Designing a minibinder for a pentapeptide repeat protein

How can a small protein grip a surface that mixes water-avoiding side chains, charged groups and backbone in need of hydrogen-bond partners? That is the problem posed by this site on a pentapeptide repeat-containing protein from Enterobacteriaceae.

Target sequence: LPPSFMERDGDIIKGFNFSNSKFTYSDISHLHFDECRFTYSTLSDVVCSNTKFSSSDMNEVFLQYSMTTQQQPSFIDTTLKNTLI

Starting binder, 93 residues: GKIKKEDLNILGESVNGESPFLMINFPKEEAEEVLEVVKEWADEIIEKAKKKDPEIEVEAELFLFGKGSKGATIIVNFLVKGDKSVVLDAIHN

Structure prediction before any mutation:
């Protein structure tokens, strides 16, 4: 079966379950994650200048900013329990 | 040139989770070619999963986001009824 294709309007990545994932050495700058779940994920050495996390579950996350991150990410209505930054 | 799946820049991927996925970043100019490569890759993953578990039900959804600091992004989300670990293994092997 061929995969389906969807194109989202704008830049908001909304409603995805990214639990138990890895984003290592990734440049996620300027991306906006809304209503996403990152529980138990590793974001090691990521470049996240102006990355926005809104209404998201970021509990139990390991988040290490790359030294090239120029502007801090923002966390709006986002939980960060037991998350290492 | 001809883009191969091994050339793709993977931003993120599921390791052991409820919803298998891949997230791939690429220059906007390459979108048509990359999309075809990703569709073929998703089909390969589904076929591998079905060979290991013929009763598994797997579909792939591909989402394209066209704005970011360095280009466009595709997310492949696998919809699985059955043993999701079979799909995770197919992604990584």

The structures and binding changes described here all come from computation, with no laboratory measurement.

At the start, the binder's first strand and the loop after it hydrogen-bond to the target's N20, K22 and S26, while its third strand pairs with the backbone of the target's S4, M6 and R8. Its second, third and fourth strands lay nonpolar side chains against the target's F16, F18 and F23. Every mutation is made in the binder, and each design is compared with the baseline, the best design so far.

1. What does M23Y, in the second strand, do? Prediction: it gives a much poorer predicted binder, and the baseline stays. Methionine lies against the target's F18 and F23, but tyrosine keeps only F23. The binder's F65 also loses the target's F16, though a few contacts form elsewhere. A flexible, nonpolar chain probably fits among these rings better than a rigid ring tipped with a hydroxyl.

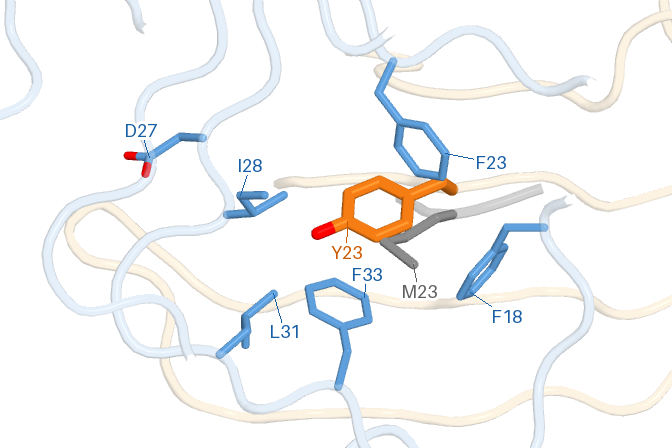
M23Y beside the target's F18, F23 and F33, with the old side chain gray, the new one orange and target residues blue. Here and below, any dashes link polar atoms that lie close in one sampled model; the text counts only contacts that most of the models share.

2. What about E18D/G66P, in a loop and the third strand? Prediction: the pair is predicted to strengthen binding and becomes the baseline. The shorter aspartate keeps the salt bridge to the target's R37 and moves its hydrogen bond from the target's N17 to S19. Glycine only grazes the target's D11, whereas proline rests on its E7 and may stiffen the backbone. Either mutation could be responsible.

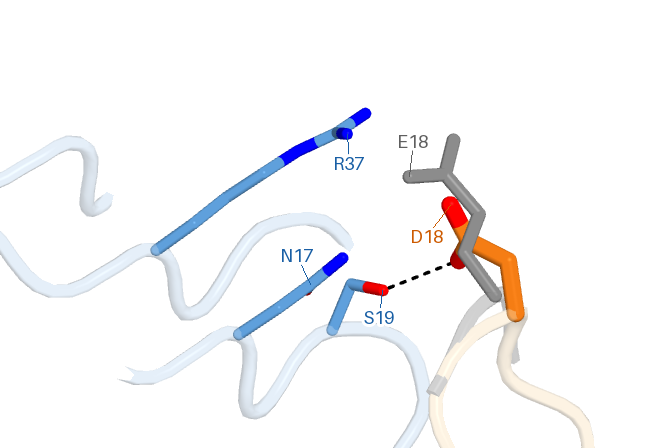
E18D with the target's N17, S19 and R37.

3. How does D18Q/F21Y fare? Prediction: it is a far poorer predicted binder and is dropped. Neutral glutamine lies against the target's N20, giving up the salt bridge and hydrogen bond. In the second strand, tyrosine gains a hydrogen bond to the target's S21 but loses phenylalanine's contact with F23. The binder's N16 also loses its backbone bond to the target's N20. The lost charge, the added hydroxyl or both may be at fault.

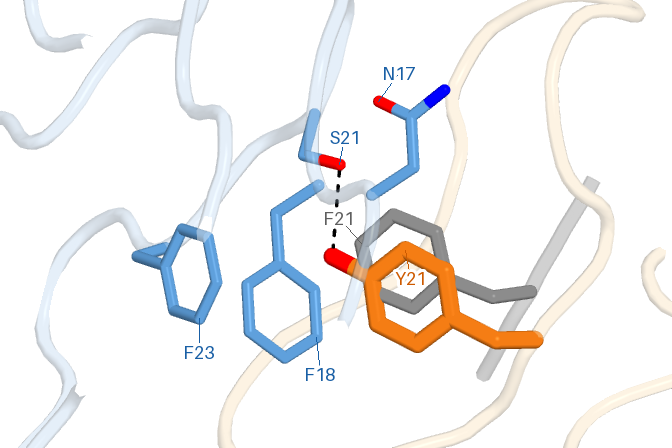
F21Y with the target's N17, F18, S21 and F23.

4. What happens with T73I, in the fourth strand? Prediction: this is a better predicted binder, and it takes over as the baseline. Threonine hardly reaches the target's L31, while isoleucine presses against both I13 and L31. Trading a hydroxyl for more hydrocarbon plausibly suits these greasy neighbours. The gain comes even though the binder's L64 loses its backbone bond to the target's M6.

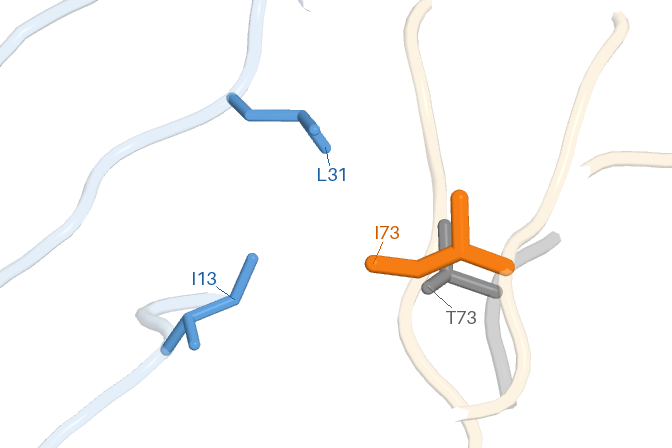
T73I with the target's I13 and L31.

5. Does E59W/K67H, both in the third strand, make a difference? Prediction: predicted binding is about the same, so neither is kept. Tryptophan adds the target's S4 to glutamate's contact with L1. Lysine, which by now sits beside the target's D27, forms a salt bridge there and touches I28. Histidine loses both contacts but keeps the target's L31 and the hydrogen bonds to the backbone of D27 and S29. Gains and losses may cancel, or both may be small.

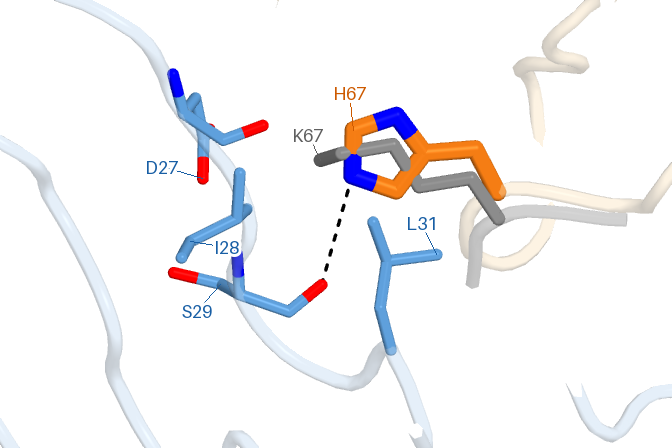
K67H with the target's D27, I28, S29 and L31.

6. What follows from S14T/K67R? Prediction: the pair is predicted to strengthen binding, and both mutations enter the baseline. In the first strand, threonine only skims the target, as serine does. Arginine keeps lysine's salt bridge to the target's D27, its bonds to the backbone of D27 and S29, and its contact with L31, though not with I28. The binder's L64 regains backbone bonds to the target's M6 and R8. Arginine's broad tip may bridge several oxygens more readily, but this design cannot separate the two mutations.

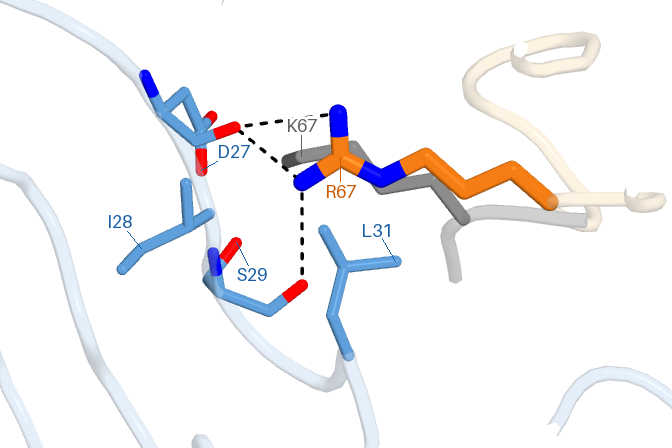
K67R with the target's D27, I28, S29 and L31.

7. What is the effect of E36F, in the first helix? Prediction: binding is predicted to stay much as it is, and the baseline stands. Neither glutamate nor phenylalanine holds a lasting contact with the target, so the new ring apparently has nothing to grip. The binder's L64 loses its backbone bond to the target's R8 at no evident cost.

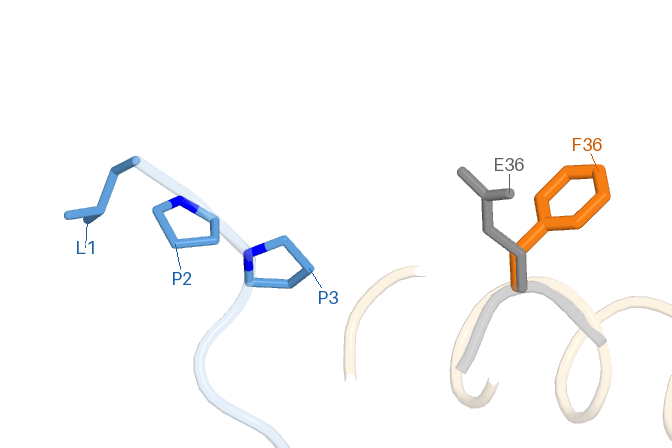
E36F with the target's L1, P2 and P3.

8. And I73K/I75W, both in the fourth strand? Prediction: this is predicted to weaken binding severely and is discarded. In the baseline, the binder's I73 covers the target's L31, and its I75 covers F16 and F18. The mutant cannot be placed on the target with confidence, so its contacts are unknown. A charge on a nonpolar patch, an oversized ring or both could plausibly spoil the fit.

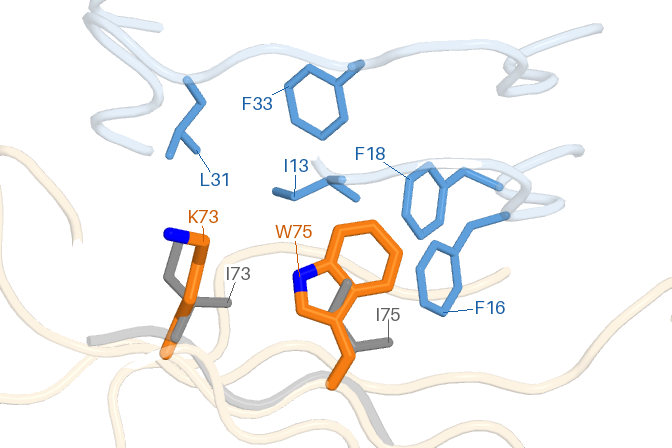
I73K/I75W laid onto the earlier design's pose, with the target's I13, F16, F18, L31 and F33.

9. What does R67K do on its own? Prediction: it yields a poorer predicted binder, so arginine stays. Lysine merely brushes the target's D11, losing the bonds to D27 and S29 and the contact with L31. The binder's P66 also leaves the target's G10 and D11, where it sits in the baseline. Lysine makes those bonds in an earlier baseline, so arginine seems to hold them more reliably. This suggests that it contributes to the gain in design 6.

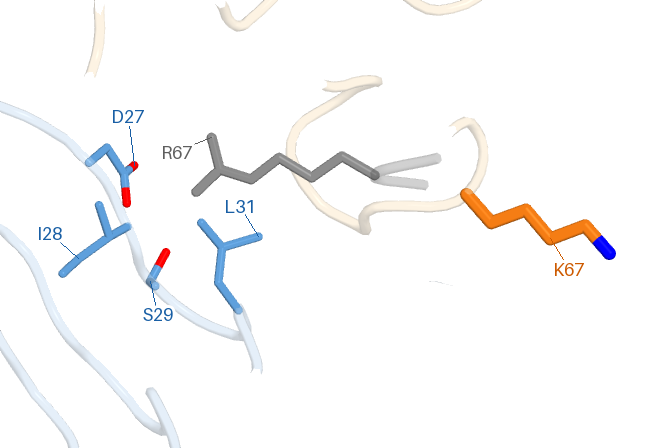
R67K with the target's D27, I28, S29 and L31.

10. How about I10P/E36G, in a loop and the first helix? Prediction: the pair is predicted to weaken binding and is set aside. Position 10 only grazes the target's S26 either way, and position 36 still has no stable contact. The binder's L64 loses its bond to the target's R8, but it does so harmlessly in design 7. The contacts do not explain the result; proline may strain the loop, or glycine loosen the helix.

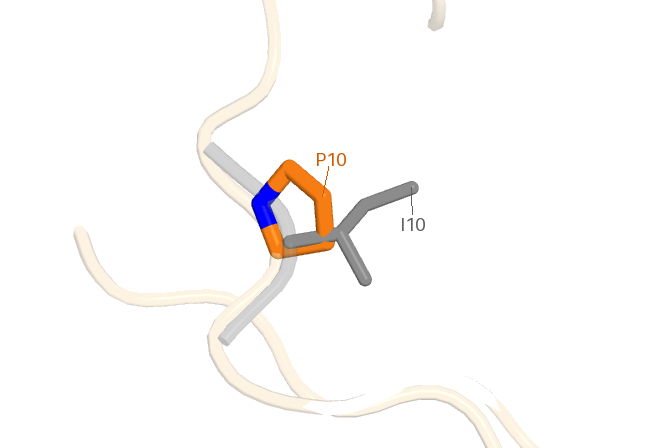
I10P, with no target residue close enough to be drawn.

11. What comes of F63D, in the third strand? Prediction: it is neither a better nor a poorer predicted binder, and it is not kept. Phenylalanine lies across the target's M6, R8 and F16. Aspartate gives up M6, keeps F16 and forms a salt bridge with R8, while the binder's N77 also reaches the target's F16. The charge pair may make up for the missing ring.

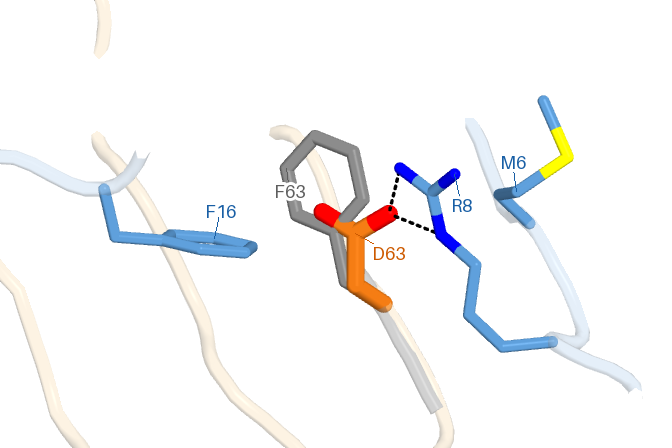
F63D with the target's M6, R8 and F16.

12. Where does F21N/L35M lead? Prediction: predicted binding is essentially unchanged, and so is the baseline. Asparagine keeps the target's F18 and loses S21 and F23, but hydrogen-bonds to the backbone of N17. In the first helix, methionine touches the target's F5 just as leucine does. Position 21 can evidently do without a ring, at least in this pairing, perhaps because the new bond compensates.

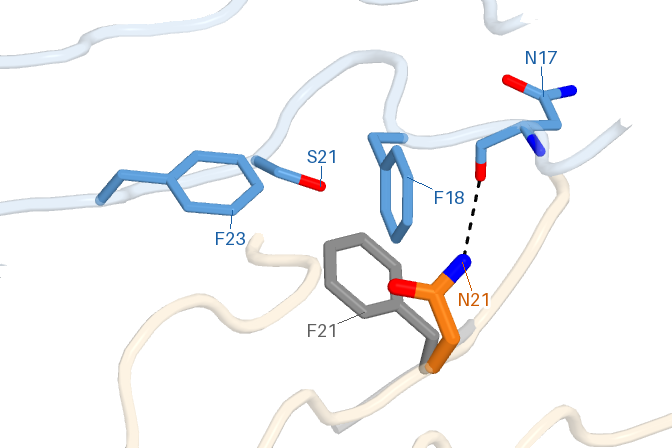
F21N with the target's N17, F18, S21 and F23.

13. Does E36D change anything? Prediction: it is predicted to leave binding about level, and glutamate remains. The shorter acid makes no lasting contact with the target either. Together with E36F, this suggests that the side chain here contributes little to the interface.

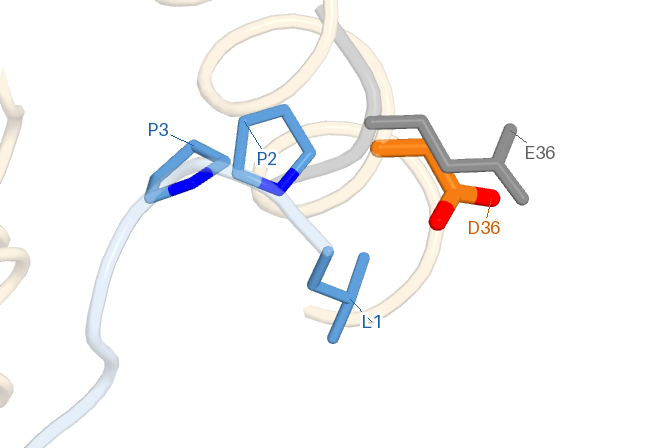
E36D with the target's L1, P2 and P3.

14. What about G12A/L64V, in the first and third strands? Prediction: this is a poorer predicted binder and goes no further. Alanine reaches the target's F23, which glycine scarcely touches, but the binder's F21 loses that ring and its M23 loses the target's F33. Valine keeps leucine's contact with the target's F5 but lacks its backbone bonds to M6 and R8. Crowding by the new methyl group or looser strand pairing could account for the decline.

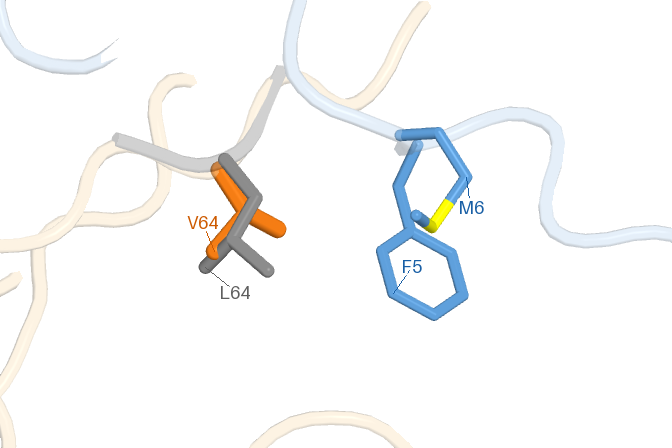
L64V with the target's F5 and M6.

15. How does R67I turn out? Prediction: it is predicted to weaken binding, so the baseline holds. Isoleucine touches the target's D11 and L31, but its side chain cannot bond to D27 or S29. The binder's K70 also loses its salt bridge to the target's D27, and its P66 comes away from the target's G10 and D11. Nonpolar contact seems a poor substitute for hydrogen-bond donors here.

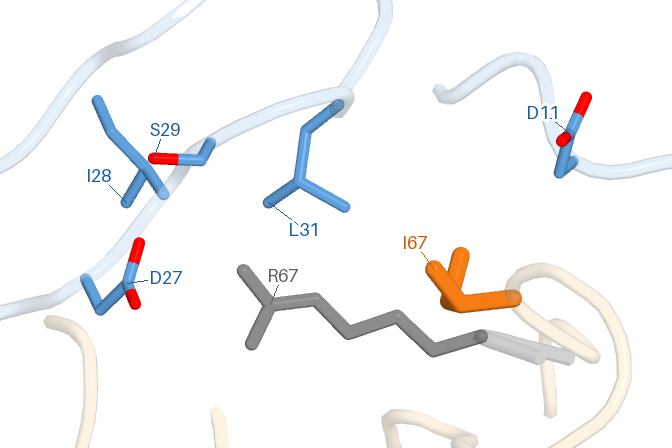
R67I with the target's D11, D27, I28, S29 and L31.

16. What does I75P do? Prediction: it makes a much poorer predicted binder and is dropped. Proline keeps the target's F16 but loses isoleucine's contact with F18, and the binder's M23 loses the target's F33. Proline also lacks a backbone NH, so it may distort the fourth strand as well as leave part of the aromatic patch uncovered.

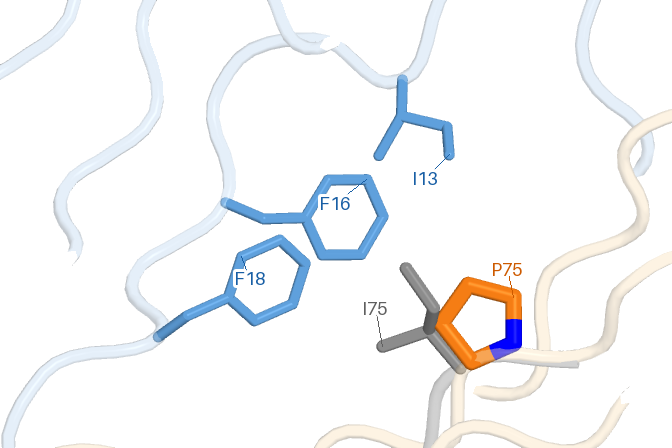
I75P with the target's I13, F16 and F18.

17. What happens with D18Y/F21W? Prediction: the pair is predicted to weaken binding sharply, and neither is retained. Aspartate by now only skims the target's N17 and S19. Tyrosine settles on N17, which the binder's S19 no longer touches. Tryptophan keeps the target's F18, S21 and F23 and adds a hydrogen bond to S21. These contacts hardly explain so large a fall. As in design 3, a larger ring at 21 accompanies the loss of aspartate at 18, so neither can be singled out.

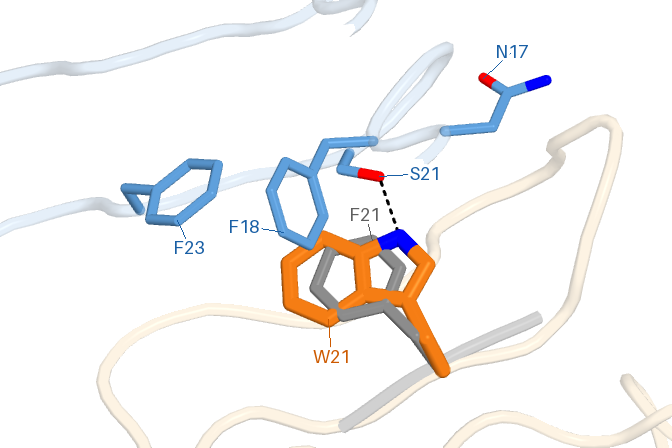
F21W with the target's N17, F18, S21 and F23.

18. And M23Y/F63L? Prediction: it is a far poorer predicted binder, leaving the baseline in place. Leucine keeps phenylalanine's contacts with the target's M6, R8 and F16. Tyrosine touches the target's F18 and F23 but misses F33, which methionine reaches, and the binder's E13 and V15 lose contact with the side of the target's K22. Since M23Y alone causes a similar fall in design 1, it is the likelier cause.

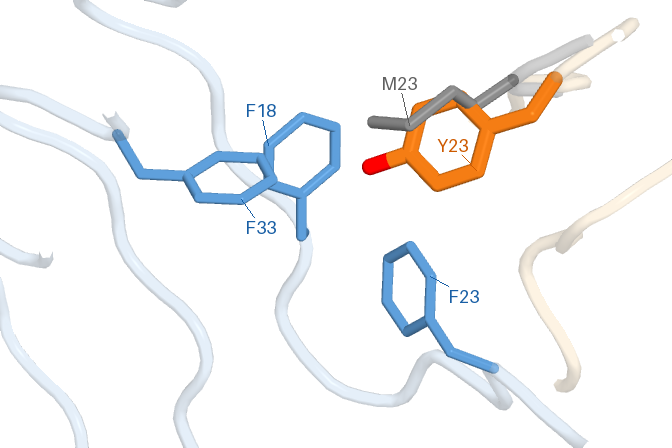
M23Y with the target's F18, F23 and F33.

19. What is the effect of L11T/L64M? Prediction: binding is predicted to weaken, and the pair is not adopted. In the first strand, threonine keeps leucine's contact and backbone hydrogen bond with the target's S26. Methionine holds the target's F5 and a backbone bond to R8, but not the one to M6. The binder's R67 also loses its bonds to the backbone of the target's D27 and S29. That shift may matter, though either mutation could cause it.

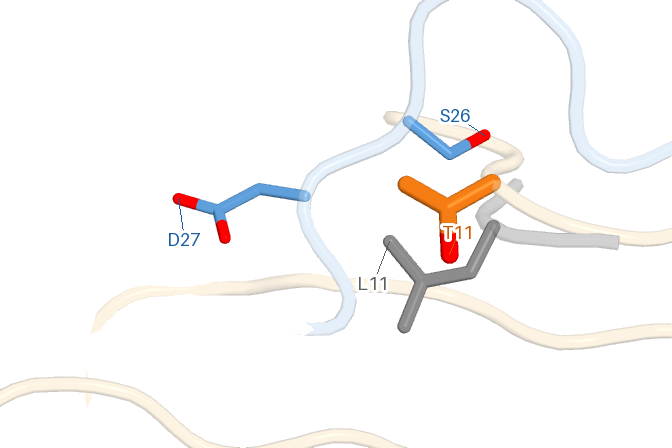
L11T with the target's S26 and D27.

The best design overall comes from design 6. It carries S14T/E18D/G66P/K67R/T73I and is a far better predicted binder than the start, with a confidently modelled interface.

Final sequence: GKIKKEDLNILGETVNGDSPFLMINFPKEEAEEVLEVVKEWADEIIEKAKKKDPEIEVEAELFLFPRGSKGAIIIVNFLVKGDKSVVLDAIHN

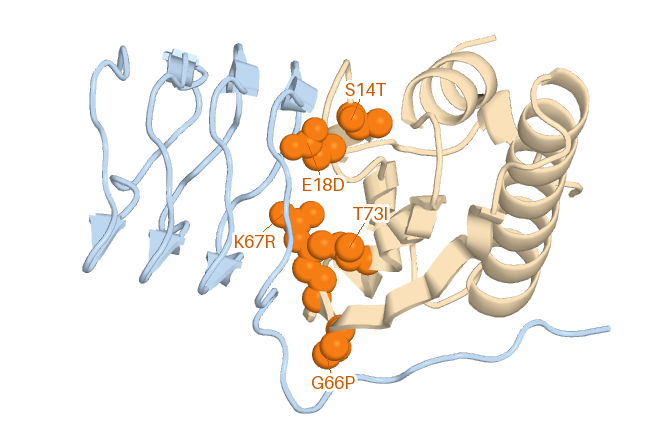
The whole final complex, with the target pale blue, the binder pale orange and the side chains that differ from the start as orange spheres.

What, then, does this target want? The predictions favor nonpolar side chains of moderate size over its hydrophobic face: methionine at binder position 23 against the target's F18, F23 and F33, isoleucine at 75 against F16 and F18, and isoleucine at 73 against L31. The binder's F21 and F65 complete this cover. Beside the target's D27 and S29, arginine at 67 is favored over lysine or isoleucine, with the binder's K70 adding a second salt bridge to D27.

The predictions also favor keeping the backbone bonds from binder positions 11, 13, 15 and 16 to the target's S26, K22 and N20, and from the binder's L64 to the target's M6 and R8. Aspartate at 18, proline at 66 and threonine at 14 belong to the best design, but none is tested alone. Position 63 accepts a ring or an acid beside the target's R8, and position 36 tolerates either.

The clearest things to avoid are tyrosine at 23 and proline at 75. On the evidence of paired mutations only, the predictions also discourage lysine at 73 with tryptophan at 75, larger rings at 21 with replacement of the binder's D18, and the tested changes involving positions 10 and 64.